Designing an antibody against Legionella TrbI

A lone tyrosine stands among charged and polar side chains on a mostly helical surface of TrbI, an F pilus extension/retraction protein from Legionella. That surface is the site considered here, and the binder is an antibody Fv. All structures and binding effects below come from a model, and none is an experimental result.

Target sequence: MNKVLSTVLSIGVPLLILQGFNFWLMKPKNIGTVDIVAITSEFVRNEAKNNHSKQEKETAIKSFSYRLEASLNELSRSQSLIILPKEAVIKGGTDYTQTVISMIQKEAES

Starting design: VH: EVQLVQSGAEVKKPGESLKISCKGSGYDFTKSIMHWVRQAPGQRLEWMGSIDAETGETAYNQKFKDRFVFSLDTSVSTAYLQISSLKAEDTAVYYCARKDSDYRLYWGQGTTVTVSS VL: DIQMTQSPSSVSASVGDRVTITCSASQGIDQRLNWYQQKPGKAPKLLIYHASLLQSGVPSRFSGSGSGTDFTLTISSLQPEDFATYYCQYNTVYDKTFGGGTKLEIK

Modelled complex:
Amino acid sequence: MNKVLSTVLSIGVPLLILQGFNFWLMKPKNIGTVDIVAITSEFVRNEAKNNHSKQEKETAIKSFSYRLEASLNELSRSQSLIILPKEAVIKGGTDYTQTVISMIQKEAES
Amino acid sequence: EVQLVQSGAEVKKPGESLKISCKGSGYDFTKSIMHWVRQAPGQRLEWMGSIDAETGETAYNQKFKDRFVFSLDTSVSTAYLQISSLKAEDTAVYYCARKDSDYRLYWGQGTTVTVSS
Amino acid sequence: DIQMTQSPSSVSASVGDRVTITCSASQGIDQRLNWYQQKPGKAPKLLIYHASLLQSGVPSRFSGSGSGTDFTLTISSLQPEDFATYYCQYNTVYDKTFGGGTKLEIK
Repeated sequence: MNKVLSTVLSIGVPLLILQGFNFWLMKPKNIGTVDIVAITSEFVRNEAKNNHSKQEKETAIKSFSYRLEASLNELSRSQSLIILPKEAVIKGGTDYTQTVISMIQKEAES
Repeated sequence: EVQLVQSGAEVKKPGESLKISCKGSGYDFTKSIMHWVRQAPGQRLEWMGSIDAETGETAYNQKFKDRFVFSLDTSVSTAYLQISSLKAEDTAVYYCARKDSDYRLYWGQGTTVTVSS
Repeated sequence: DIQMTQSPSSVSASVGDRVTITCSASQGIDQRLNWYQQKPGKAPKLLIYHASLLQSGVPSRFSGSGSGTDFTLTISSLQPEDFATYYCQYNTVYDKTFGGGTKLEIK
């Protein structure tokens, strides 16, 4: 009786833990949407209000591009998402546009 | 004009504690992140961590997750760094710092902490 | 943990010289690297962010390059006001690790 119980615990418990780990690794990705056009248009409008030199404008564009890409990469990783542009999805998916806007704004501050 | 004004220099003995203040003005304190950085004499800068004034969330450098506590009083736009059980190696200049959305860096004037017996 | 190694630890150069300072990361960090200038008794000043982007108000003689593990800061024509210590920094939300610094002395 004790030997059978010990064997079950020695083999069965580790197998259950390994199965749970495999399930966690194999979780399906969800679909999220982001309105890239809206985000980009807001940047362009804000940059047009600034009195920047040509070099300063080029730096701002590069910085925005890196922040947008970094924010999308982190969103995809942290939420296990396939991210689609808003126009590519007829119905469904969660809209992450405001989350990405917030992440872009906070990236420079963090 | 964005300003970060820190409390004055401290001379302490090992085992004591202290609390450094950093008052921010010229921006919306409640929508910002405050960073803490120290520099021991002749040493490199060390980022200690940050606190988000909007959410209260903290991020600590693993080296500083013991004995070092970040806090806020948003009613007076002030961030605090509390250091307990001071050691001689805590002798350094302590800075608060803020980055805006354009990567502009604003530093406090620094608080010199000397820990000696 | 990411380690940042700067070289050289110090350099002497003349006004007008081209100066290059290097920074190596112990693992790939993409372009998550900043460069700072610190003068004695002053807080550090951001020069370069995202490895190659020049901060507003920084003279164009400063430039940064690199990705992955190897990064450089270049001053194309050294000026007297460039005497300072320069630091690289790995920069993420939760890990901001500075290099050991490079002290630039003008001959």

Numbering is sequential along each chain rather than by an antibody scheme. Binder residues are marked VH or VL, and unmarked residues belong to the target. Each variant is made from the running best and compared with it, beginning with the starting design, which the model cannot place on the target with confidence.

What happens when VL S52D and VL T92Y are made together? The pair is predicted to be beneficial and becomes the running best. The Fv now has a defined pose, in which VL Y92, in CDR-L3, hydrogen bonds to E74, while VL D52, in CDR-L2, makes no lasting contact. Tyrosine carries its hydroxyl much farther out than threonine does, which may let it reach the glutamate, but this variant cannot divide the credit between the swaps.

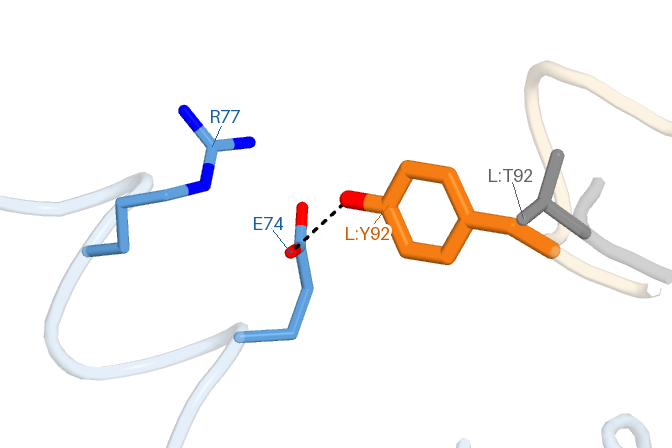
VL T92Y beside target E74 and R77, with the old side chain in gray, the new one in orange and target residues in blue. The close-ups each come from a single predicted structure, whose polar contacts are dashed; the text counts only contacts that most of the models share.

How does VL L54M, in CDR-L2, fare? It is predicted to be neutral and is not kept. The leucine has no persistent contact with the target, and methionine only grazes Q55 and T59. Trading one hydrophobic side chain for another at the rim probably changes too little to matter.

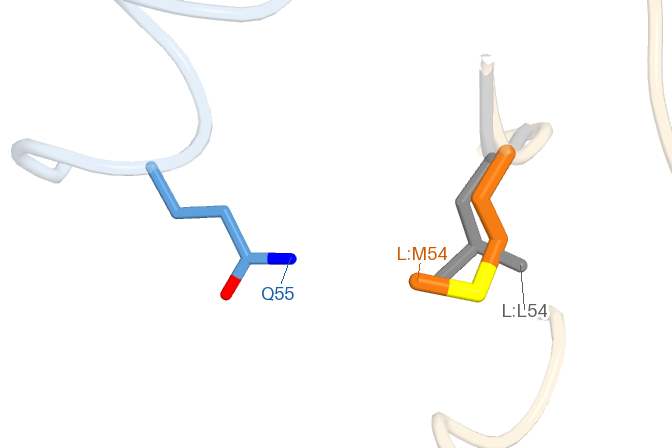
VL L54M with target Q55.

What does removing a hydroxyl do in the framework swap VL Y49F? By the model, this variant is less likely to bind, so the tyrosine stays. Phenylalanine rests against T59 and S63, which tyrosine only brushes, but the hydrogen bond from VL Y92 to E74 disappears. Closer packing here may cost the Fv a more useful contact elsewhere.

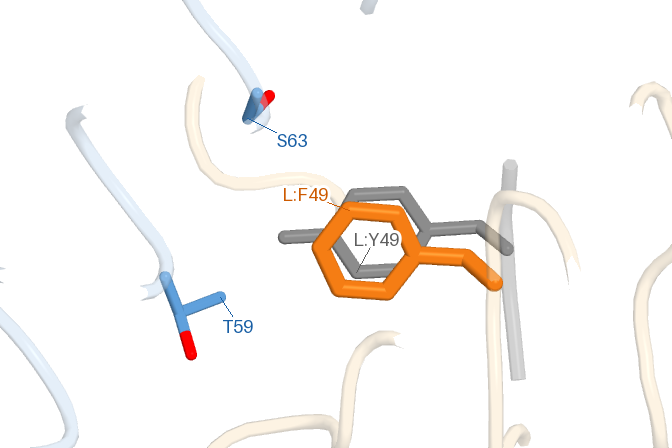
VL Y49F with target T59 and S63.

What comes of pairing VH K31M in CDR-H1 with VL N91G in CDR-L3? The prediction is strongly deleterious, and both are dropped. Beforehand, the lysine lightly touches E109 and the asparagine S110; afterward, the model finds no reliable pose. Losing a positive charge near a glutamate could be responsible, as could loosening a loop with glycine.

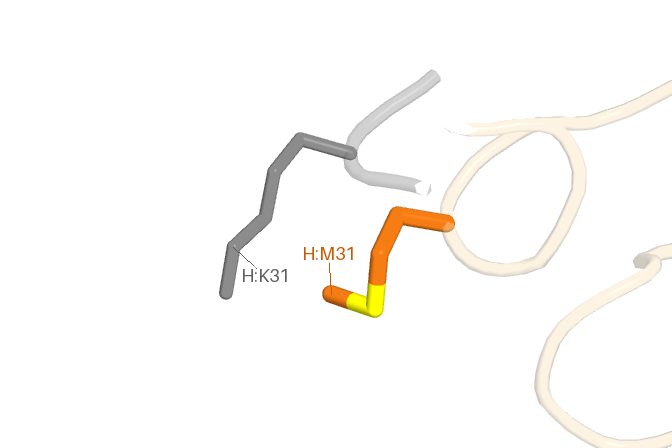
VH K31M, with no target residue near enough to be drawn.

What is the effect of VH S101N, in CDR-H3? The model rates it neutral, and the running best is unchanged. Serine skims A108 and E109, whereas asparagine hydrogen bonds to R67, with a backbone bond as well. These bonds may only repay the cost of taking polar groups out of water.

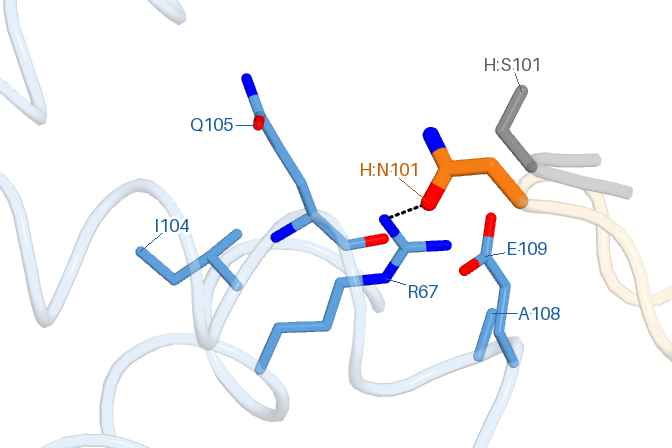
VH S101N with target R67, I104, Q105, A108 and E109.

And VH Y103N, farther along the same loop? This variant is far less likely to bind, by the model, and is set aside. The tyrosine hydrogen bonds to E107 and lies against A108, and with asparagine the pose becomes uncertain. A short, uncharged amide probably gives up the ring's reach and packing without offering anything in exchange.

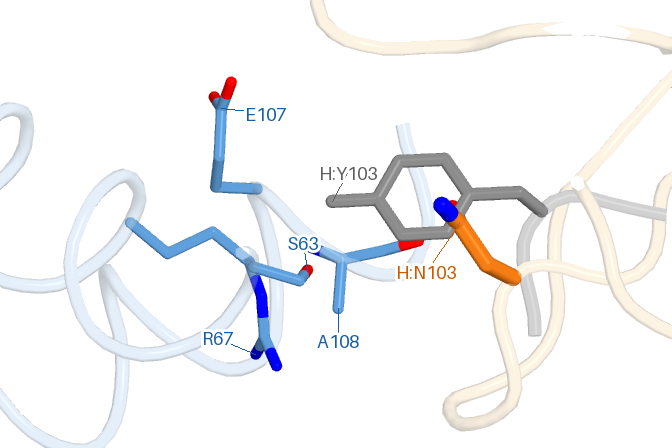
VH Y103N with target S63, R67, E107 and A108.

How does the model judge VH I33R, in CDR-H1? It predicts a deleterious effect, so isoleucine remains. That isoleucine packs against E109 and S110 at the end of the target chain, and the arginine variant has no dependable pose. A positive charge might seem suited to E109, but the spot may call for a compact nonpolar group, and K106 is also nearby.

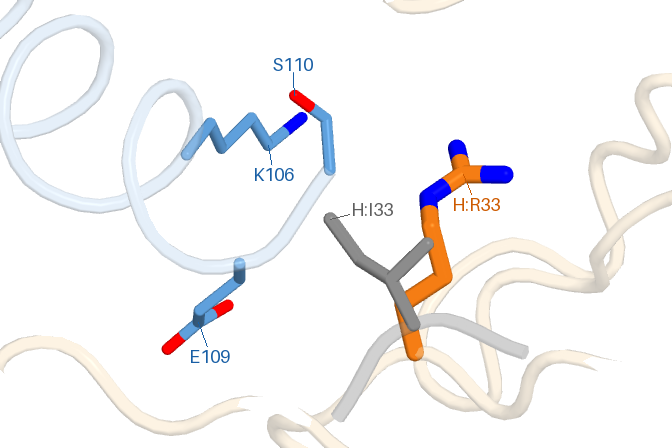
VH I33R with target K106, E109 and S110.

What follows from the neighbouring CDR-H3 swaps VH D100H and VH S101P? Together they are predicted to be strongly deleterious and are not carried forward. Both original residues only brush A108 and E109, yet the variant cannot be placed with confidence. Proline restricts the backbone and histidine replaces a small acid with a ring, so either could reshape the loop.

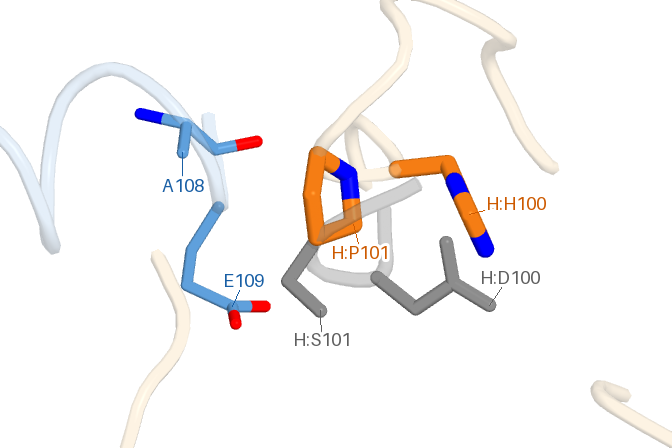
VH S101P and VH D100H with target A108 and E109.

What does an added charge do in VH S32D, in CDR-H1? The model makes binding much less likely, and the swap is discarded. Serine has no regular target contact, but with aspartate the pose is no longer well defined. Repulsion from nearby E109 or a disturbed loop is possible; the contacts alone do not explain the result.

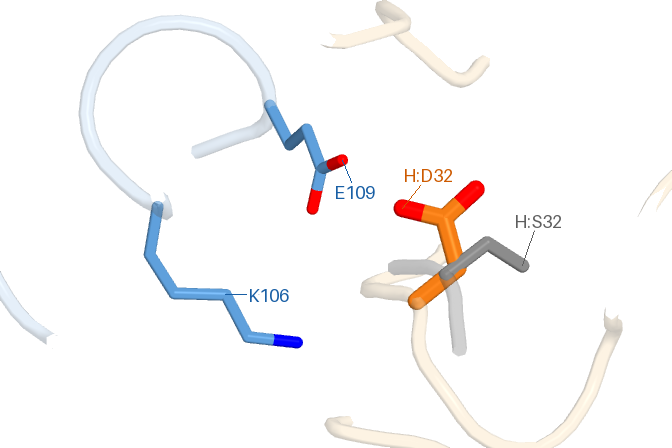
VH S32D, laid onto the earlier design's pose, with target K106 and E109.

Where does VL L53H, in CDR-L2, lead? It is predicted to be deleterious and is not adopted. Histidine lies against K62 and S63 just as leucine does, and it adds a hydrogen bond to the backbone of S63. Nothing in these contacts accounts for the decline, though a rigid ring may fit the space poorly.

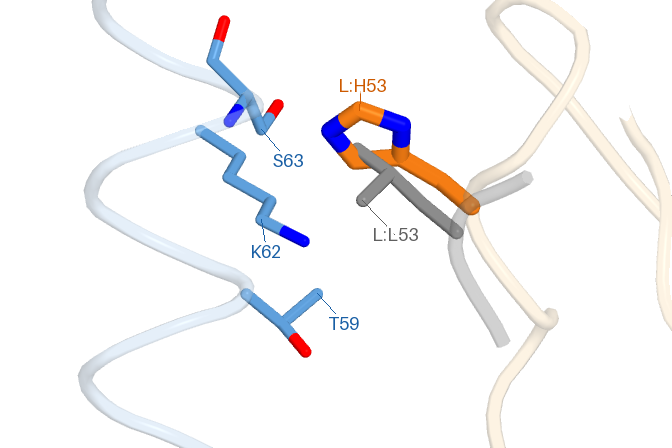
VL L53H with target T59, K62 and S63.

What about VL L53T together with VL V93P, in CDR-L3? This variant is more likely to bind, by the model, and takes over as the running best. Threonine gives up leucine's packing on K62 and S63 for light contact with T59 and K62, while proline rests on S110 as valine did.

Elsewhere, VL D52 forms a salt bridge with K62, and VH Y103 gains a hydrogen bond to R67 and packs against E107, although VH K99 leaves E109. A smaller neighbour may let VL D52 reach the lysine, and proline may steady CDR-L3, but neither swap is tested alone.

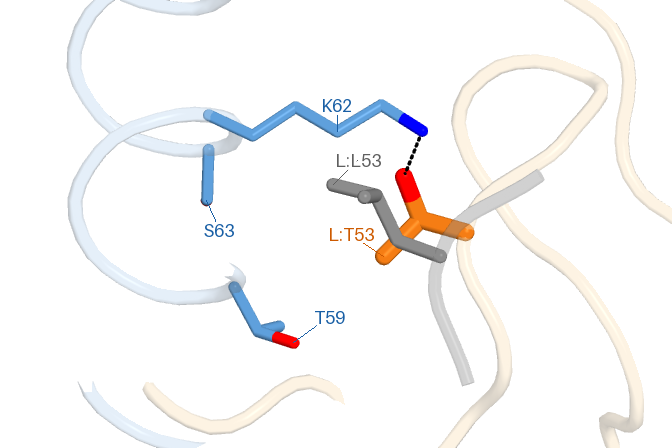
VL L53T with target T59, K62 and S63.

How do VH K99Y and VH Y103Q, both in CDR-H3, perform together? A strongly deleterious effect is predicted, and neither is kept. In the running best, the lysine packs on A108, while the tyrosine hydrogen bonds to R67 and E107 and packs against them and A108. The variant has no reliable pose, perhaps from losing that ring, the positive charge near the target's acidic end, or both.

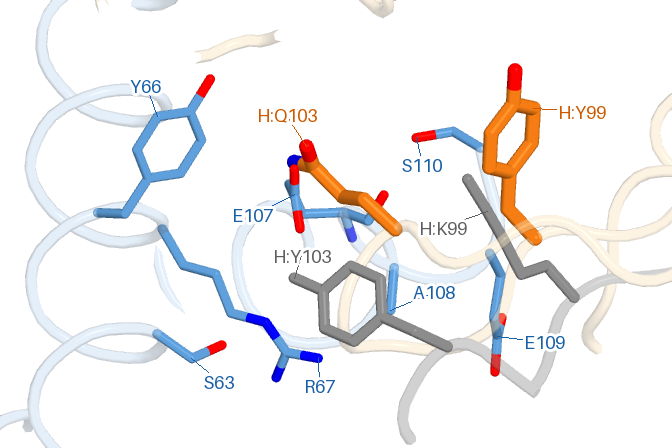
VH Y103Q and VH K99Y, laid onto the earlier design's pose, with target S63, Y66, R67 and E107 to S110.

What results from VH D100N combined with VL Y92H? By the model, the pair is far less likely to bind, so the running best stands. VH D100 makes only glancing contact with A108 and E109, whereas VL Y92 lies against E74 and hydrogen bonds to both E74 and R77. After the swaps, the model cannot settle on a pose. Histidine may be too short to stand in for tyrosine, though neutralizing the aspartate could also contribute.

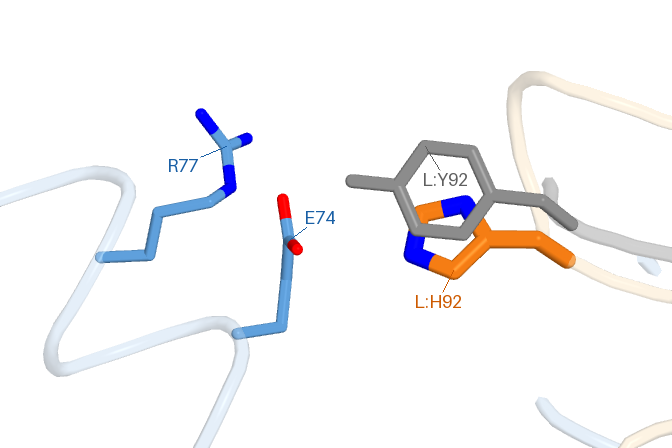
VL Y92H, laid onto the earlier design's pose, with target E74 and R77.

Suppose VH Y103Q is paired with VL D52S instead: what then? The variant is predicted to be strongly deleterious and is dropped, again without a trustworthy pose. It removes both the tyrosine that engages R67, E107 and A108 and the aspartate that pairs with K62. Serine cannot form a salt bridge and glutamine offers neither ring nor charge, so either loss could matter.

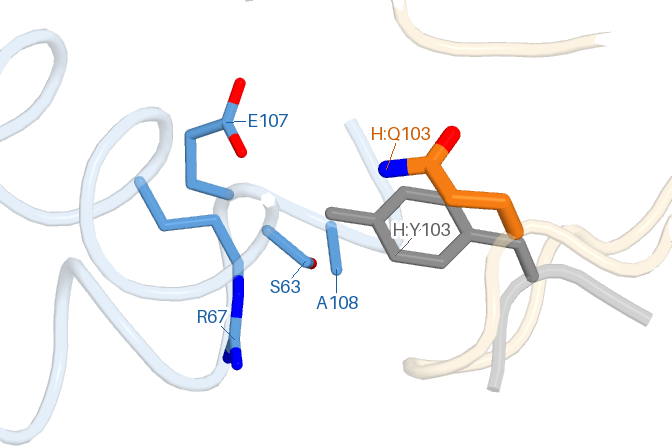
VH Y103Q with target S63, R67, E107 and A108.

What does VL Q31H, in CDR-L1, bring? It is predicted to be beneficial and becomes the running best. Glutamine only grazes Y66, the site's lone tyrosine, while histidine packs against it, plausibly because a flat ring suits an aromatic partner.

The pose also shifts, so the gain may not be purely local. VL D30 now rests on A70 and hydrogen bonds to N73, and VH K99 bonds to the backbone of A108. In exchange, VH H35 loses its bond to the backbone of E109, and VH D52 and VH E54 lose their salt bridges with K106.

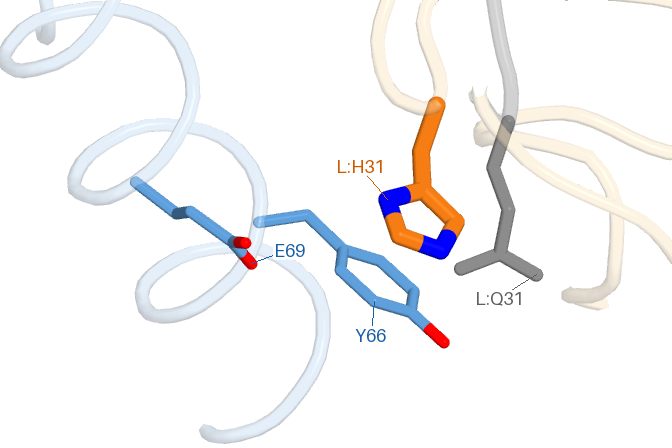
VL Q31H with target Y66 and E69.

In this pose, what is the effect of VH Y103D? The model finds the variant more likely to bind, and it is the new running best. The tyrosine by now only brushes S63, R67, E107 and A108, whereas aspartate forms a salt bridge with R67. VH D102 also gains a hydrogen bond to H52, and VL H50 one to S63, although VH K99 comes close to the like charge of R67.

Why might aspartate help where the similarly sized asparagine did not? It offers arginine a full negative charge, and after the shift the ring probably has less to contribute.

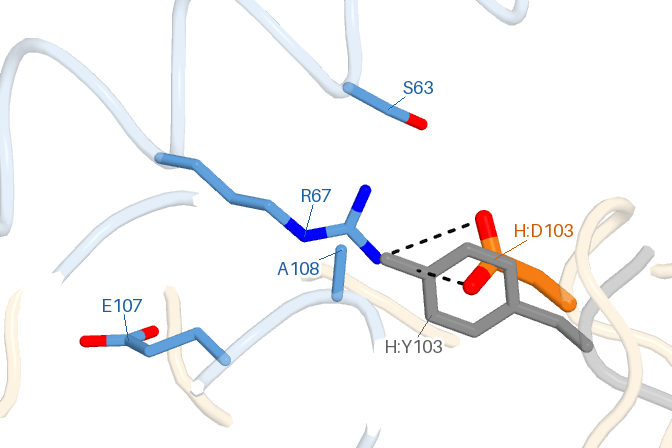
VH Y103D with target S63, R67, E107 and A108.

How does VL Y92I fare? The predicted effect is strongly deleterious, and tyrosine is retained. The tyrosine packs on E74 and hydrogen bonds to it, but isoleucine, shorter and without a hydroxyl, holds no steady contact. Elsewhere, VH D102 loses its bond to H52, VH I33 slides from E109 to S110, and VH D103 nears the like charge of E107. A new backbone bond from VH S101 to R67 and the separation of VL R32 from R77 apparently do not compensate. This single swap suggests that VL Y92 helps anchor the interface.

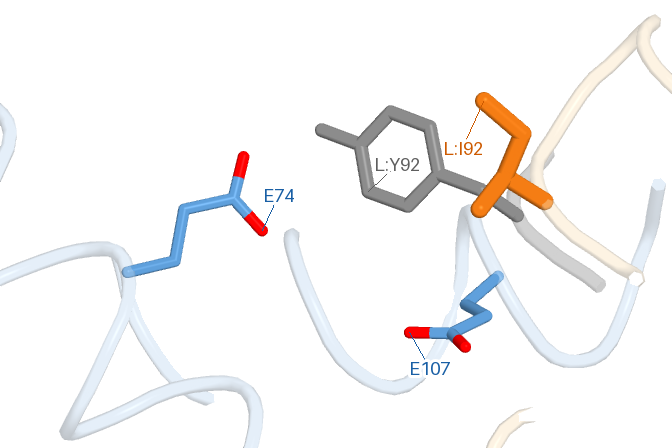
VL Y92I with target E74 and E107.

What happens with VH D102Y in CDR-H3 and VL T53V in CDR-L2? By the model, this variant is much less likely to bind, and it is not kept. At VH 102, a hydrogen bond to H52 gives way to packing on A60. At VL 53, light contact with T59, K62 and Y66 becomes packing on K62 and Y66, while VL Y94 comes away from K106. The added nonpolar contact may be a poor trade on so polar a surface, but the blame cannot be assigned to either swap.

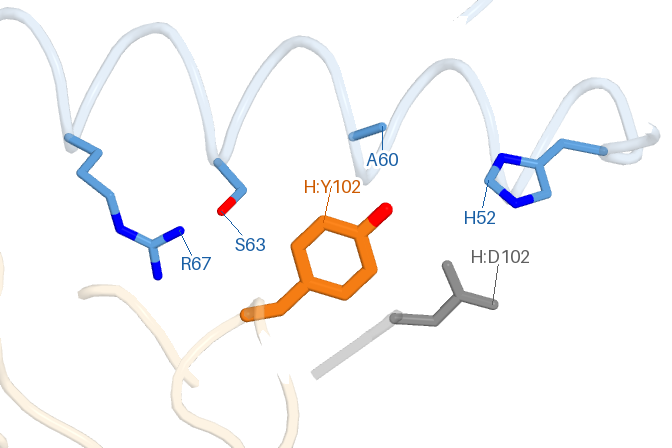
VH D102Y, with the old binder laid onto the new pose, beside target H52, A60, S63 and R67.

The best design overall carries VH Y103D and VL Q31H, S52D, L53T, T92Y and V93P. By the model, it is far more likely to bind than the starting design, and its interface is predicted with confidence.

Final design: VH: EVQLVQSGAEVKKPGESLKISCKGSGYDFTKSIMHWVRQAPGQRLEWMGSIDAETGETAYNQKFKDRFVFSLDTSVSTAYLQISSLKAEDTAVYYCARKDSDDRLYWGQGTTVTVSS VL: DIQMTQSPSSVSASVGDRVTITCSASQGIDHRLNWYQQKPGKAPKLLIYHADTLQSGVPSRFSGSGSGTDFTLTISSLQPEDFATYYCQYNYPYDKTFGGGTKLEIK

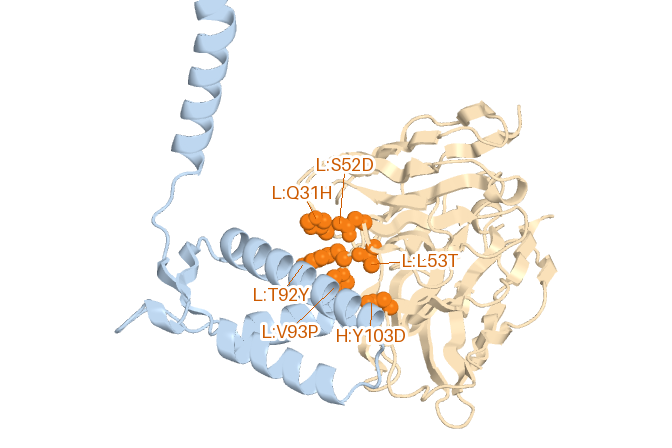
The whole final complex, with the target in pale blue, the binder in pale orange and the side chains that differ from the start as orange spheres.

What, then, does this target want from a binder? The predictions favor matched charges and a few well-placed rings. The clearest support, from single swaps, is for tyrosine at VL 92 to reach E74, histidine at VL 31 against Y66 and, in the final pose, aspartate at VH 103 facing R67. The modelled interface also uses an acid at VL 52 for K62, arginine at VL 32 for E74 and E107, and polar side chains at VL 30, VL 50 and VH 102 for N73, S63 and H52. At the target's chain end, VH I33, VL P93 and VL Y94 provide packing, while VH K99 and VL K96 hydrogen bond to the backbone.

The predictions disfavor isoleucine at VL 92, asparagine at VH 103, aspartate at VH 32, arginine at VH 33, histidine at VL 53 and phenylalanine at VL 49. They also suggest caution with paired swaps involving CDR-H3, and with counting on extra packing or an extra hydrogen bond, which may bring no gain or come at the expense of a contact elsewhere.